Target, galactose-1-phosphate uridylyltransferase: MALGDIRKVIDIWIEQVLELEKQYRWVQIFENKGEIMGCSNPHPHGQIWASNFLPHEIAQEDECQKQYLKRHRRVLLEDYAEQEIEQAVRVVAQNDSWLVVVPFWALWPFETLLLPRRPVKTLPGLQEKEKSDLAEILKNLLTRYDNLFGISFPYSMGWHAAPAGSDQGHWQLHAHFYPPLLRSATVKKFMVGYEMLAEPQRDLTPELAAERLRNSPDVFAV

Starting minibinder, 66 residues: LPKDSPEYKRRERQRAILRALREEPIGEPLEPSRVLKVTDDGILLVQRKFRNADGNEMVHVLIFQL

Here is the predicted structure of the unmutated complex.
Amino acid sequence: MALGDIRKVIDIWIEQVLELEKQYRWVQIFENKGEIMGCSNPHPHGQIWASNFLPHEIAQEDECQKQYLKRHRRVLLEDYAEQEIEQAVRVVAQNDSWLVVVPFWALWPFETLLLPRRPVKTLPGLQEKEKSDLAEILKNLLTRYDNLFGISFPYSMGWHAAPAGSDQGHWQLHAHFYPPLLRSATVKKFMVGYEMLAEPQRDLTPELAAERLRNSPDVFAV
Amino acid sequence: LPKDSPEYKRRERQRAILRALREEPIGEPLEPSRVLKVTDDGILLVQRKFRNADGNEMVHVLIFQL
Repeated sequence: MALGDIRKVIDIWIEQVLELEKQYRWVQIFENKGEIMGCSNPHPHGQIWASNFLPHEIAQEDECQKQYLKRHRRVLLEDYAEQEIEQAVRVVAQNDSWLVVVPFWALWPFETLLLPRRPVKTLPGLQEKEKSDLAEILKNLLTRYDNLFGISFPYSMGWHAAPAGSDQGHWQLHAHFYPPLLRSATVKKFMVGYEMLAEPQRDLTPELAAERLRNSPDVFAV
Repeated sequence: LPKDSPEYKRRERQRAILRALREEPIGEPLEPSRVLKVTDDGILLVQRKFRNADGNEMVHVLIFQL
């Protein structure tokens, strides 16, 4: 997918957030890519769902970010991005505006977290250069994924942004990528038994996953 | 019709729009599905408004590449 095409999708996301936040408290942009993620045909550039309630995961993130700001007078994911840049061991890619890491708490084998490098609460809050840099780092990450096992790499991804109609000071915009593949094009992670009943288990260290992605080519051969 | 002709591409675009409008509803539909936007470079937005199983109103926007 060309950079210009990715930029057009980013612009559509922003337009839809601006329109939907007028009536809805939560706007969820997400994409399920690949047949293994339940997509049976060549698929759209994702989906956008809007609701007047905060989904459970979002309510937990909202509360955690709020408590961090209250306790430390700092934004949680801004501090986290600084820590990851300093340590460098889990960084996959970065540019002037964006950082991609395998988060310390990653559970999916090649899970990544995409973070702005400045305080940004929502997608409409991005500057023009930051939208262009977003298109570039998305292309970079998705190319590294495709080169990891030499296939069109499946994933679910989604944006988390400050909810509309409430205090946003504790929020930092971010995107999650949850790819299911573990060791090859055909071996995926299953969350079964113990993991569903008690606690998710890690199959690959975040540091090793980041190293694999960092070493994966960010361009296709000619 | 040649597959790279403007006429064939317009027909393919129309067929894709009709397929998107006929997709199965996610929950109880509150209005007919509608096209929000079709860009000159082939991006299609289809909006659905529905009520989920818990009784909450939701909006679903699908983004297609024609």

The site is a target strand, His45 to Ser51, and a neighboring helix. The binder's third strand pairs with that strand through backbone hydrogen bonds, while its first two strands reach the helix. All structures here are computer models, and every effect on binding is a prediction made by scoring their interfaces.

## Mutant 1

Changing valine 61 to phenylalanine is computed to be very unfavorable. Val61, in the third strand, shares a backbone hydrogen bond with target Ile48. With phenylalanine the model cannot place the binder reliably, perhaps because the ring is too bulky for the strand pairing. The starting design remains the running best.

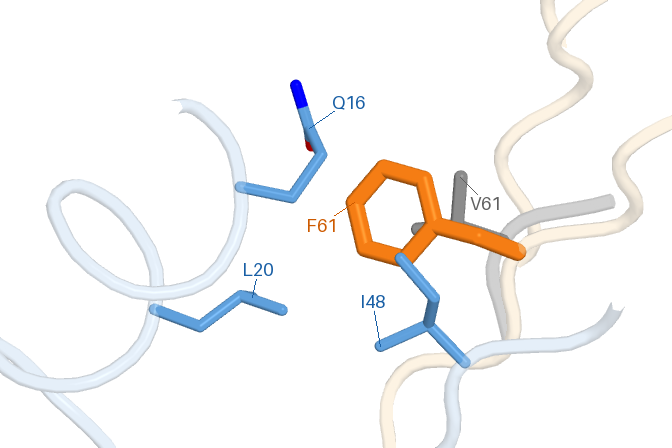
Valine 61 (gray) to phenylalanine (orange), with target Gln16, Leu20 and Ile48 in blue. In every panel, a dashed line is a polar contact in that particular model; the text counts only contacts that most of the models share.

## Mutant 2

Asparagine 56 to glutamate plus valine 59 to alanine is superior by the score, and both carry forward. These third-strand positions keep their partners: 56 lies against target Phe53, while 59 touches target Tyr24 and bonds to the Ala50 backbone. Binder Glu57 loses its hydrogen bond to Tyr24. The contacts don't explain the gain, and neither substitution can be credited alone.

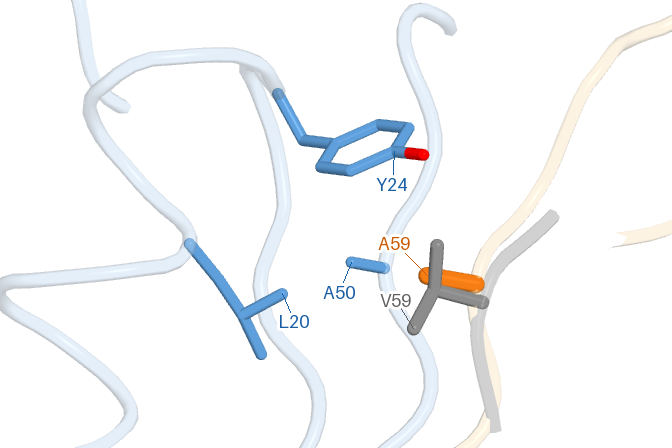
Valine 59 to alanine, with target Leu20, Tyr24 and Ala50.

## Mutant 3

With leucine 45 to glutamine and glutamine 65 to threonine, the design is less likely to bind, by the model. Second-strand position 45 trades packing against target Ile12 and Gln16 for a hydrogen bond to Gln16. Position 65 loses its hydrogen bonds to target His43 and His45 and keeps no lasting contact. Either loss could be responsible.

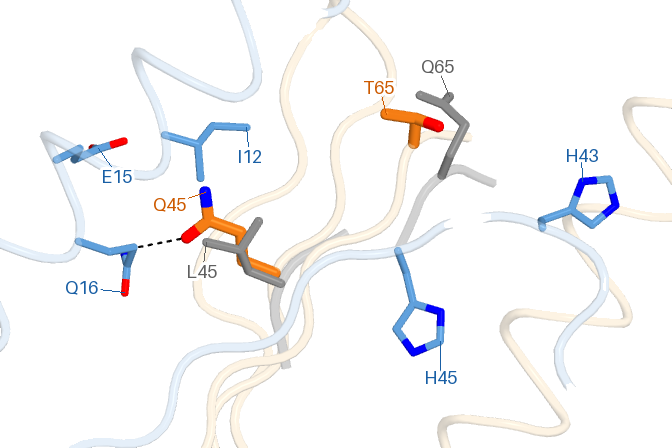
Leucine 45 to glutamine and glutamine 65 to threonine, with target Ile12, Gln16, His43 and His45.

## Mutant 4

Leucine 45 to methionine leaves the score about level, so leucine stays. Methionine covers the same target residues, Ile12 and Gln16, suggesting that this helix face accepts either hydrophobic side chain.

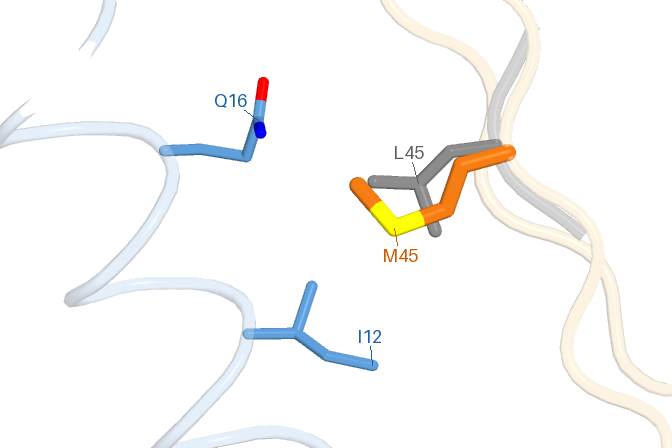
Leucine 45 to methionine, beside target Ile12 and Gln16.

## Mutant 5

Pairing valine 61 to alanine with leucine 62 to glutamate is computed to be unfavorable. Ala61 retains the backbone bond to target Ile48, but Glu62 only grazes target Gln47, where leucine rests in the running best. Reduced hydrophobic packing is a plausible cause, though the two effects can't be separated.

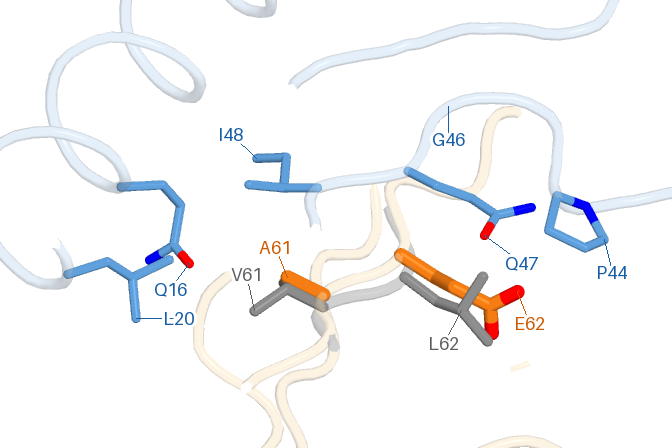
Valine 61 to alanine and leucine 62 to glutamate, with target Gly46, Gln47 and Ile48.

## Mutant 6

Valine 61 to phenylalanine, now with phenylalanine 64 to glycine, is far inferior by the score. In the running best, Val61 pairs with target Ile48 and Phe64 only skims the region around target His43. The mutant has no dependable bound arrangement, as in mutant 1, so Phe61 may be enough to explain it.

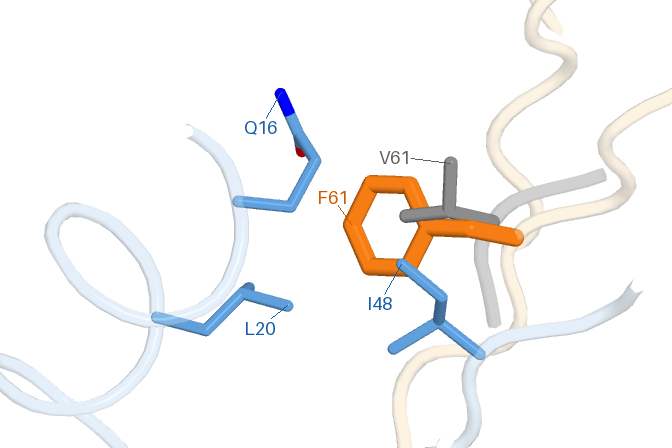
Valine 61 to phenylalanine, near target Gln16, Leu20 and Ile48.

## Mutant 7

The model rates phenylalanine 50 to alanine as less likely to bind. Phe50 reaches from the second strand to target Trp49, whereas alanine makes no consistent contact. Losing that aromatic packing probably accounts for the drop.

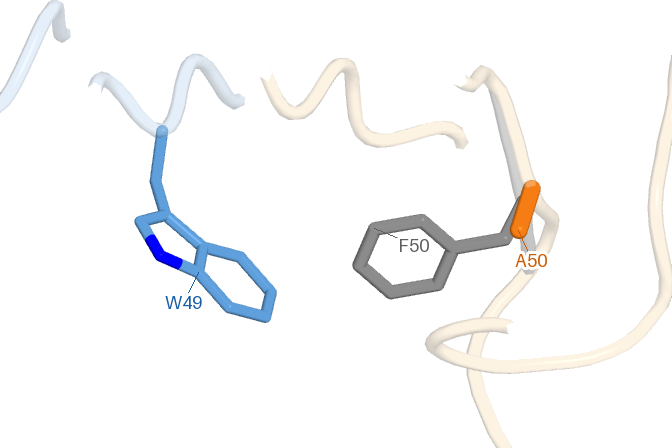
Phenylalanine 50 to alanine, beside target Trp49.

## Mutant 8

Glutamate 56 to arginine is inferior by the score. Both side chains lie against target Phe53, so the contacts offer no explanation. Arginine's positive charge or extra length may suit this spot poorly.

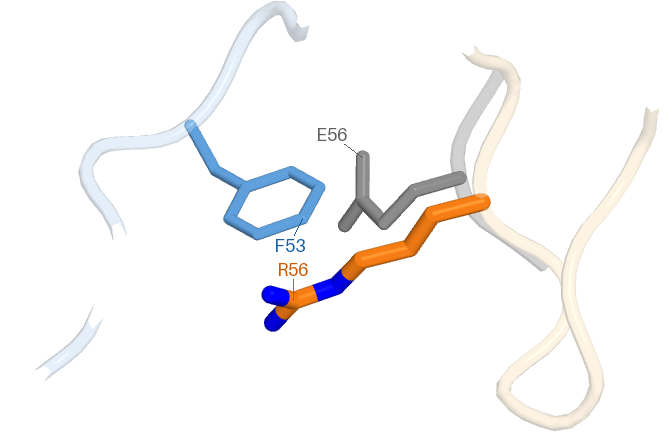
Glutamate 56 to arginine, beside target Phe53.

## Mutant 9

Changing glutamate 56 to glutamine is computed to be roughly neutral, and glutamate stays. The contact with target Phe53 persists. Since glutamine is similar in shape but uncharged, a negative charge seems unnecessary here.

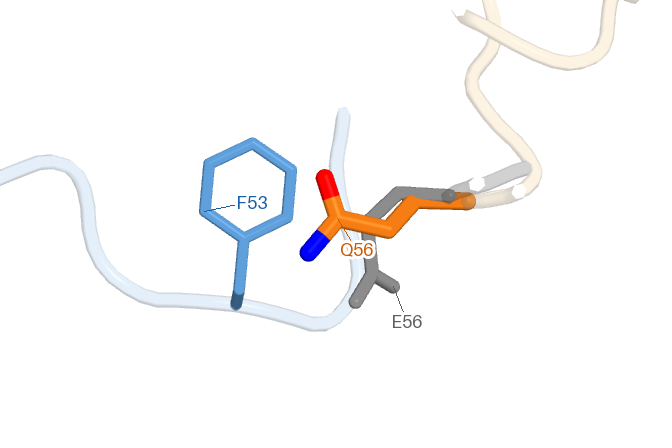
Glutamate 56 to glutamine, beside target Phe53.

## Mutant 10

Together, aspartate 41 to leucine and phenylalanine 50 to glutamine make binding much less likely, by the model. Loop position 41 still touches target Lys8 but loses its salt bridge to it. Gln50 still meets target Trp49, with a polar amide replacing the aromatic ring. Both changes could contribute, and new hydrogen bonds from binder Glu57 to target Gln23 and Tyr24 do not compensate.

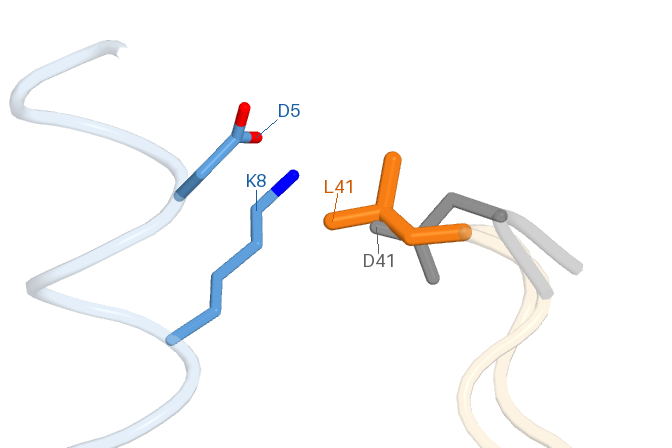
Aspartate 41 to leucine, with target Asp5 and Lys8.

## Mutant 11

Leucine 36 to valine with lysine 49 to arginine scores about the same, and neither is kept. First-strand position 36 gives up only a marginal contact with target Gln16. Position 49, in the second strand, shifts its hydrogen bond from target Gln23 to Tyr24, possibly an even trade.

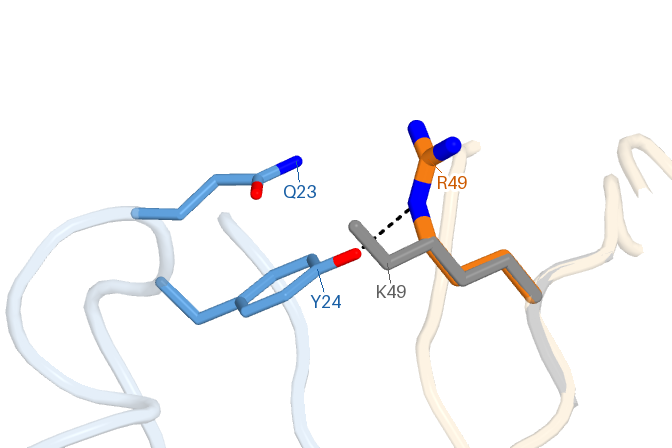
Lysine 49 to arginine, with target Gln23 and Tyr24.

## Mutant 12

Isoleucine 26 to leucine is far superior by the score and becomes the running best. This loop residue sits against target Trp49 before and after, while binder Ile63 gains a contact with target Ile12. Moving the side chain's branch point may improve the fit against the tryptophan ring, though the contacts hardly explain so large a gain.

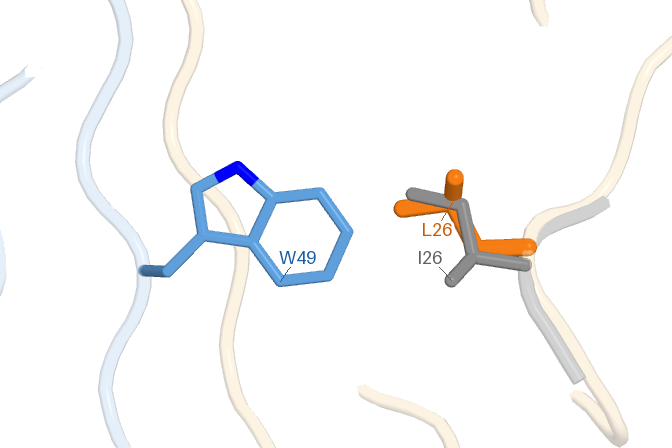
Isoleucine 26 to leucine, beside target Trp49.

## Mutant 13

The score hardly moves with isoleucine 63 to tyrosine and phenylalanine 64 to tryptophan, so neither carries forward. Tyr63 keeps the backbone bonds to target His45 and Gly46 and adds hydrogen bonds to target Trp13 and Glu31, but leaves Ile12. Position 64 stays against target Pro44. The new polar bonds may just offset the lost packing and the cost of burying a hydroxyl.

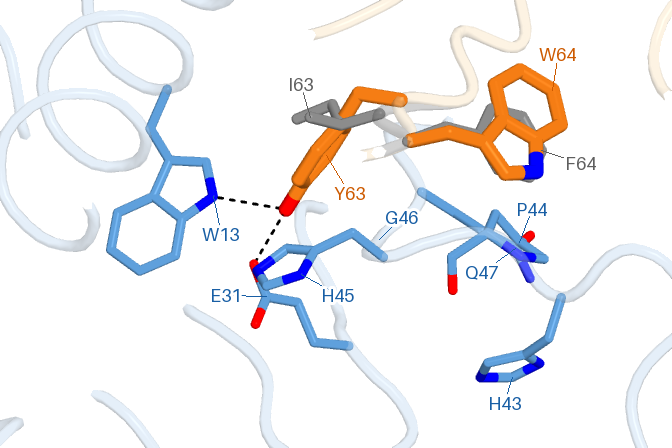
Isoleucine 63 to tyrosine and phenylalanine 64 to tryptophan, with target Trp13, Glu31, Pro44 and His45.

## Mutant 14

Valine 61 to leucine combined with isoleucine 63 to serine is computed to be unfavorable. Leu61 adds packing against target Gln16, Leu20 and Ile48. Ser63 adds a hydrogen bond to the target's Gly46 backbone but lacks isoleucine's packing against Ile12, His45 and Ile48. Strand pairing survives, so the small serine may be leaving a gap, although leucine could also contribute.

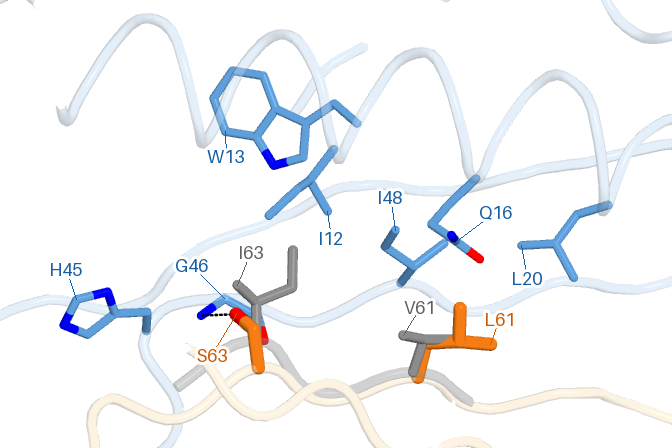
Valine 61 to leucine and isoleucine 63 to serine, with target Ile12, Gln16, Leu20, Gly46 and Ile48.

## Mutant 15

With glutamate 57 to leucine, binding is about as likely, by the model, and glutamate stays. Either third-strand side chain only brushes the target around Tyr24, which probably explains why the chemistry matters little.

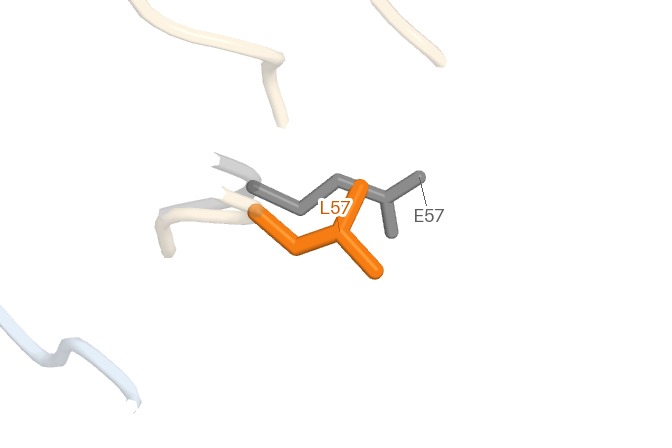
Glutamate 57 to leucine, with no target residue near enough to draw.

## Mutant 16

Histidine 60 to asparagine is computed to make little difference and is not kept. His60, midway along the third strand, hydrogen bonds to target Gln47 and Trp49, while asparagine makes only glancing contact. Those bonds may be worth little more than the bonds to water they replace.

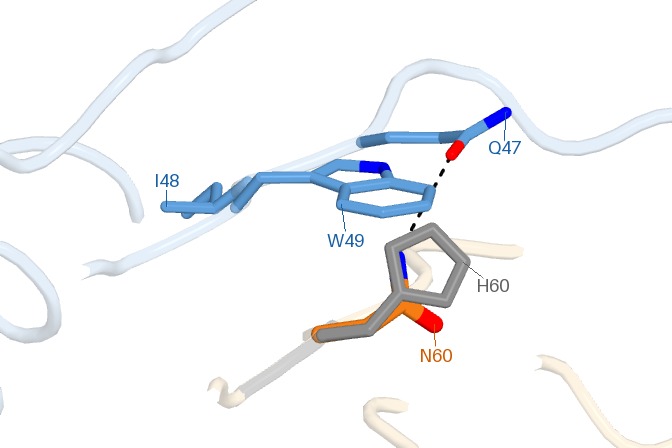
Histidine 60 to asparagine, with target Gln47, Ile48 and Trp49.

## Mutant 17

Leucine 62 to phenylalanine plus phenylalanine 64 to tyrosine roughly ties the running best, which stands. Position 62 still rests on target Gln47, and 64 moves from target Pro44 to His43. This end of the strand appears to have room for larger side chains without rewarding them.

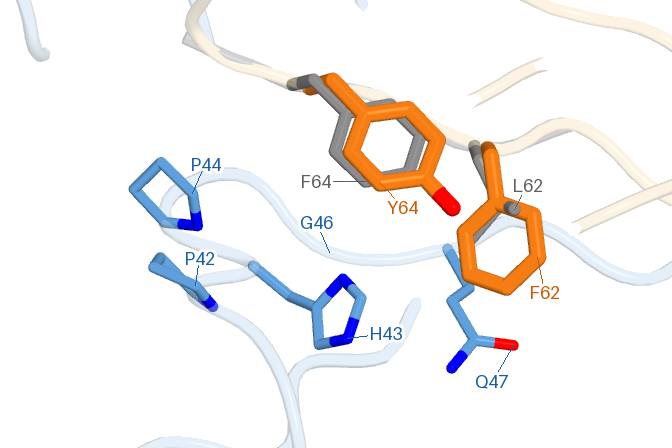
Leucine 62 to phenylalanine and phenylalanine 64 to tyrosine, with target His43, Pro44 and Gln47.

## Mutant 18

Serine 33 to isoleucine with isoleucine 63 to arginine is more likely to bind, by the model, and both are kept. Loop position 33 has no stable target contact either way. Arg63 preserves the backbone pairing, exchanges packing against target Ile12 and Ile48 for Val9, and forms a salt bridge with target Glu31. That charge pairing is a plausible reason, but neither substitution is tested alone.

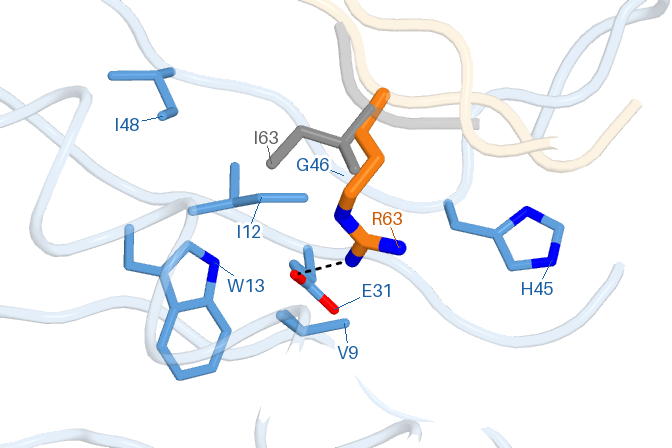
Isoleucine 63 to arginine, with target Val9, Ile12, Glu31, His45 and Ile48.

## What the predictions favor

The overall best is mutant 18: LPKDSPEYKRRERQRAILRALREEPLGEPLEPIRVLKVTDDGILLVQRKFRNADGEEMAHVLRFQL

It carries Leu26, Ile33, Glu56, Ala59 and Arg63, is far superior to the start by the score, and has a confidently predicted interface.

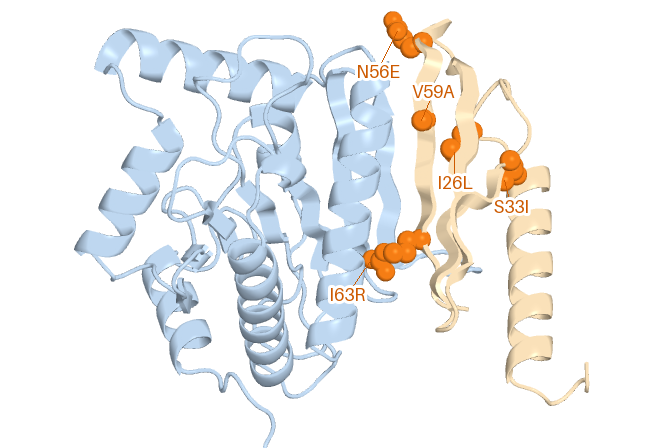
The final complex, with the target pale blue, the binder pale orange and side chains changed from the start as orange spheres.

The predictions favor a binder whose positions 59, 61 and 63 pair their backbone with the target strand. Keep 59 and 61 small, as with alanine and valine. At 63, use a side chain large enough to pack, with arginine also able to reach target Glu31. Cover target Trp49 with leucine at 26 and phenylalanine at 50. Against the target helix, the better designs have leucine or methionine at 45 and an aspartate at 41 paired with target Lys8. Glutamate or glutamine suits 56, while 57, 60 and 64 tolerate some variety.

Avoid phenylalanine at 61 above all, as well as alanine at 50 and arginine at 56. Leucine at 41, glutamine at 45 or 50, glutamate at 62, serine at 63 and threonine at 65 are also suspect, although each is computed to be unfavorable only alongside a second substitution.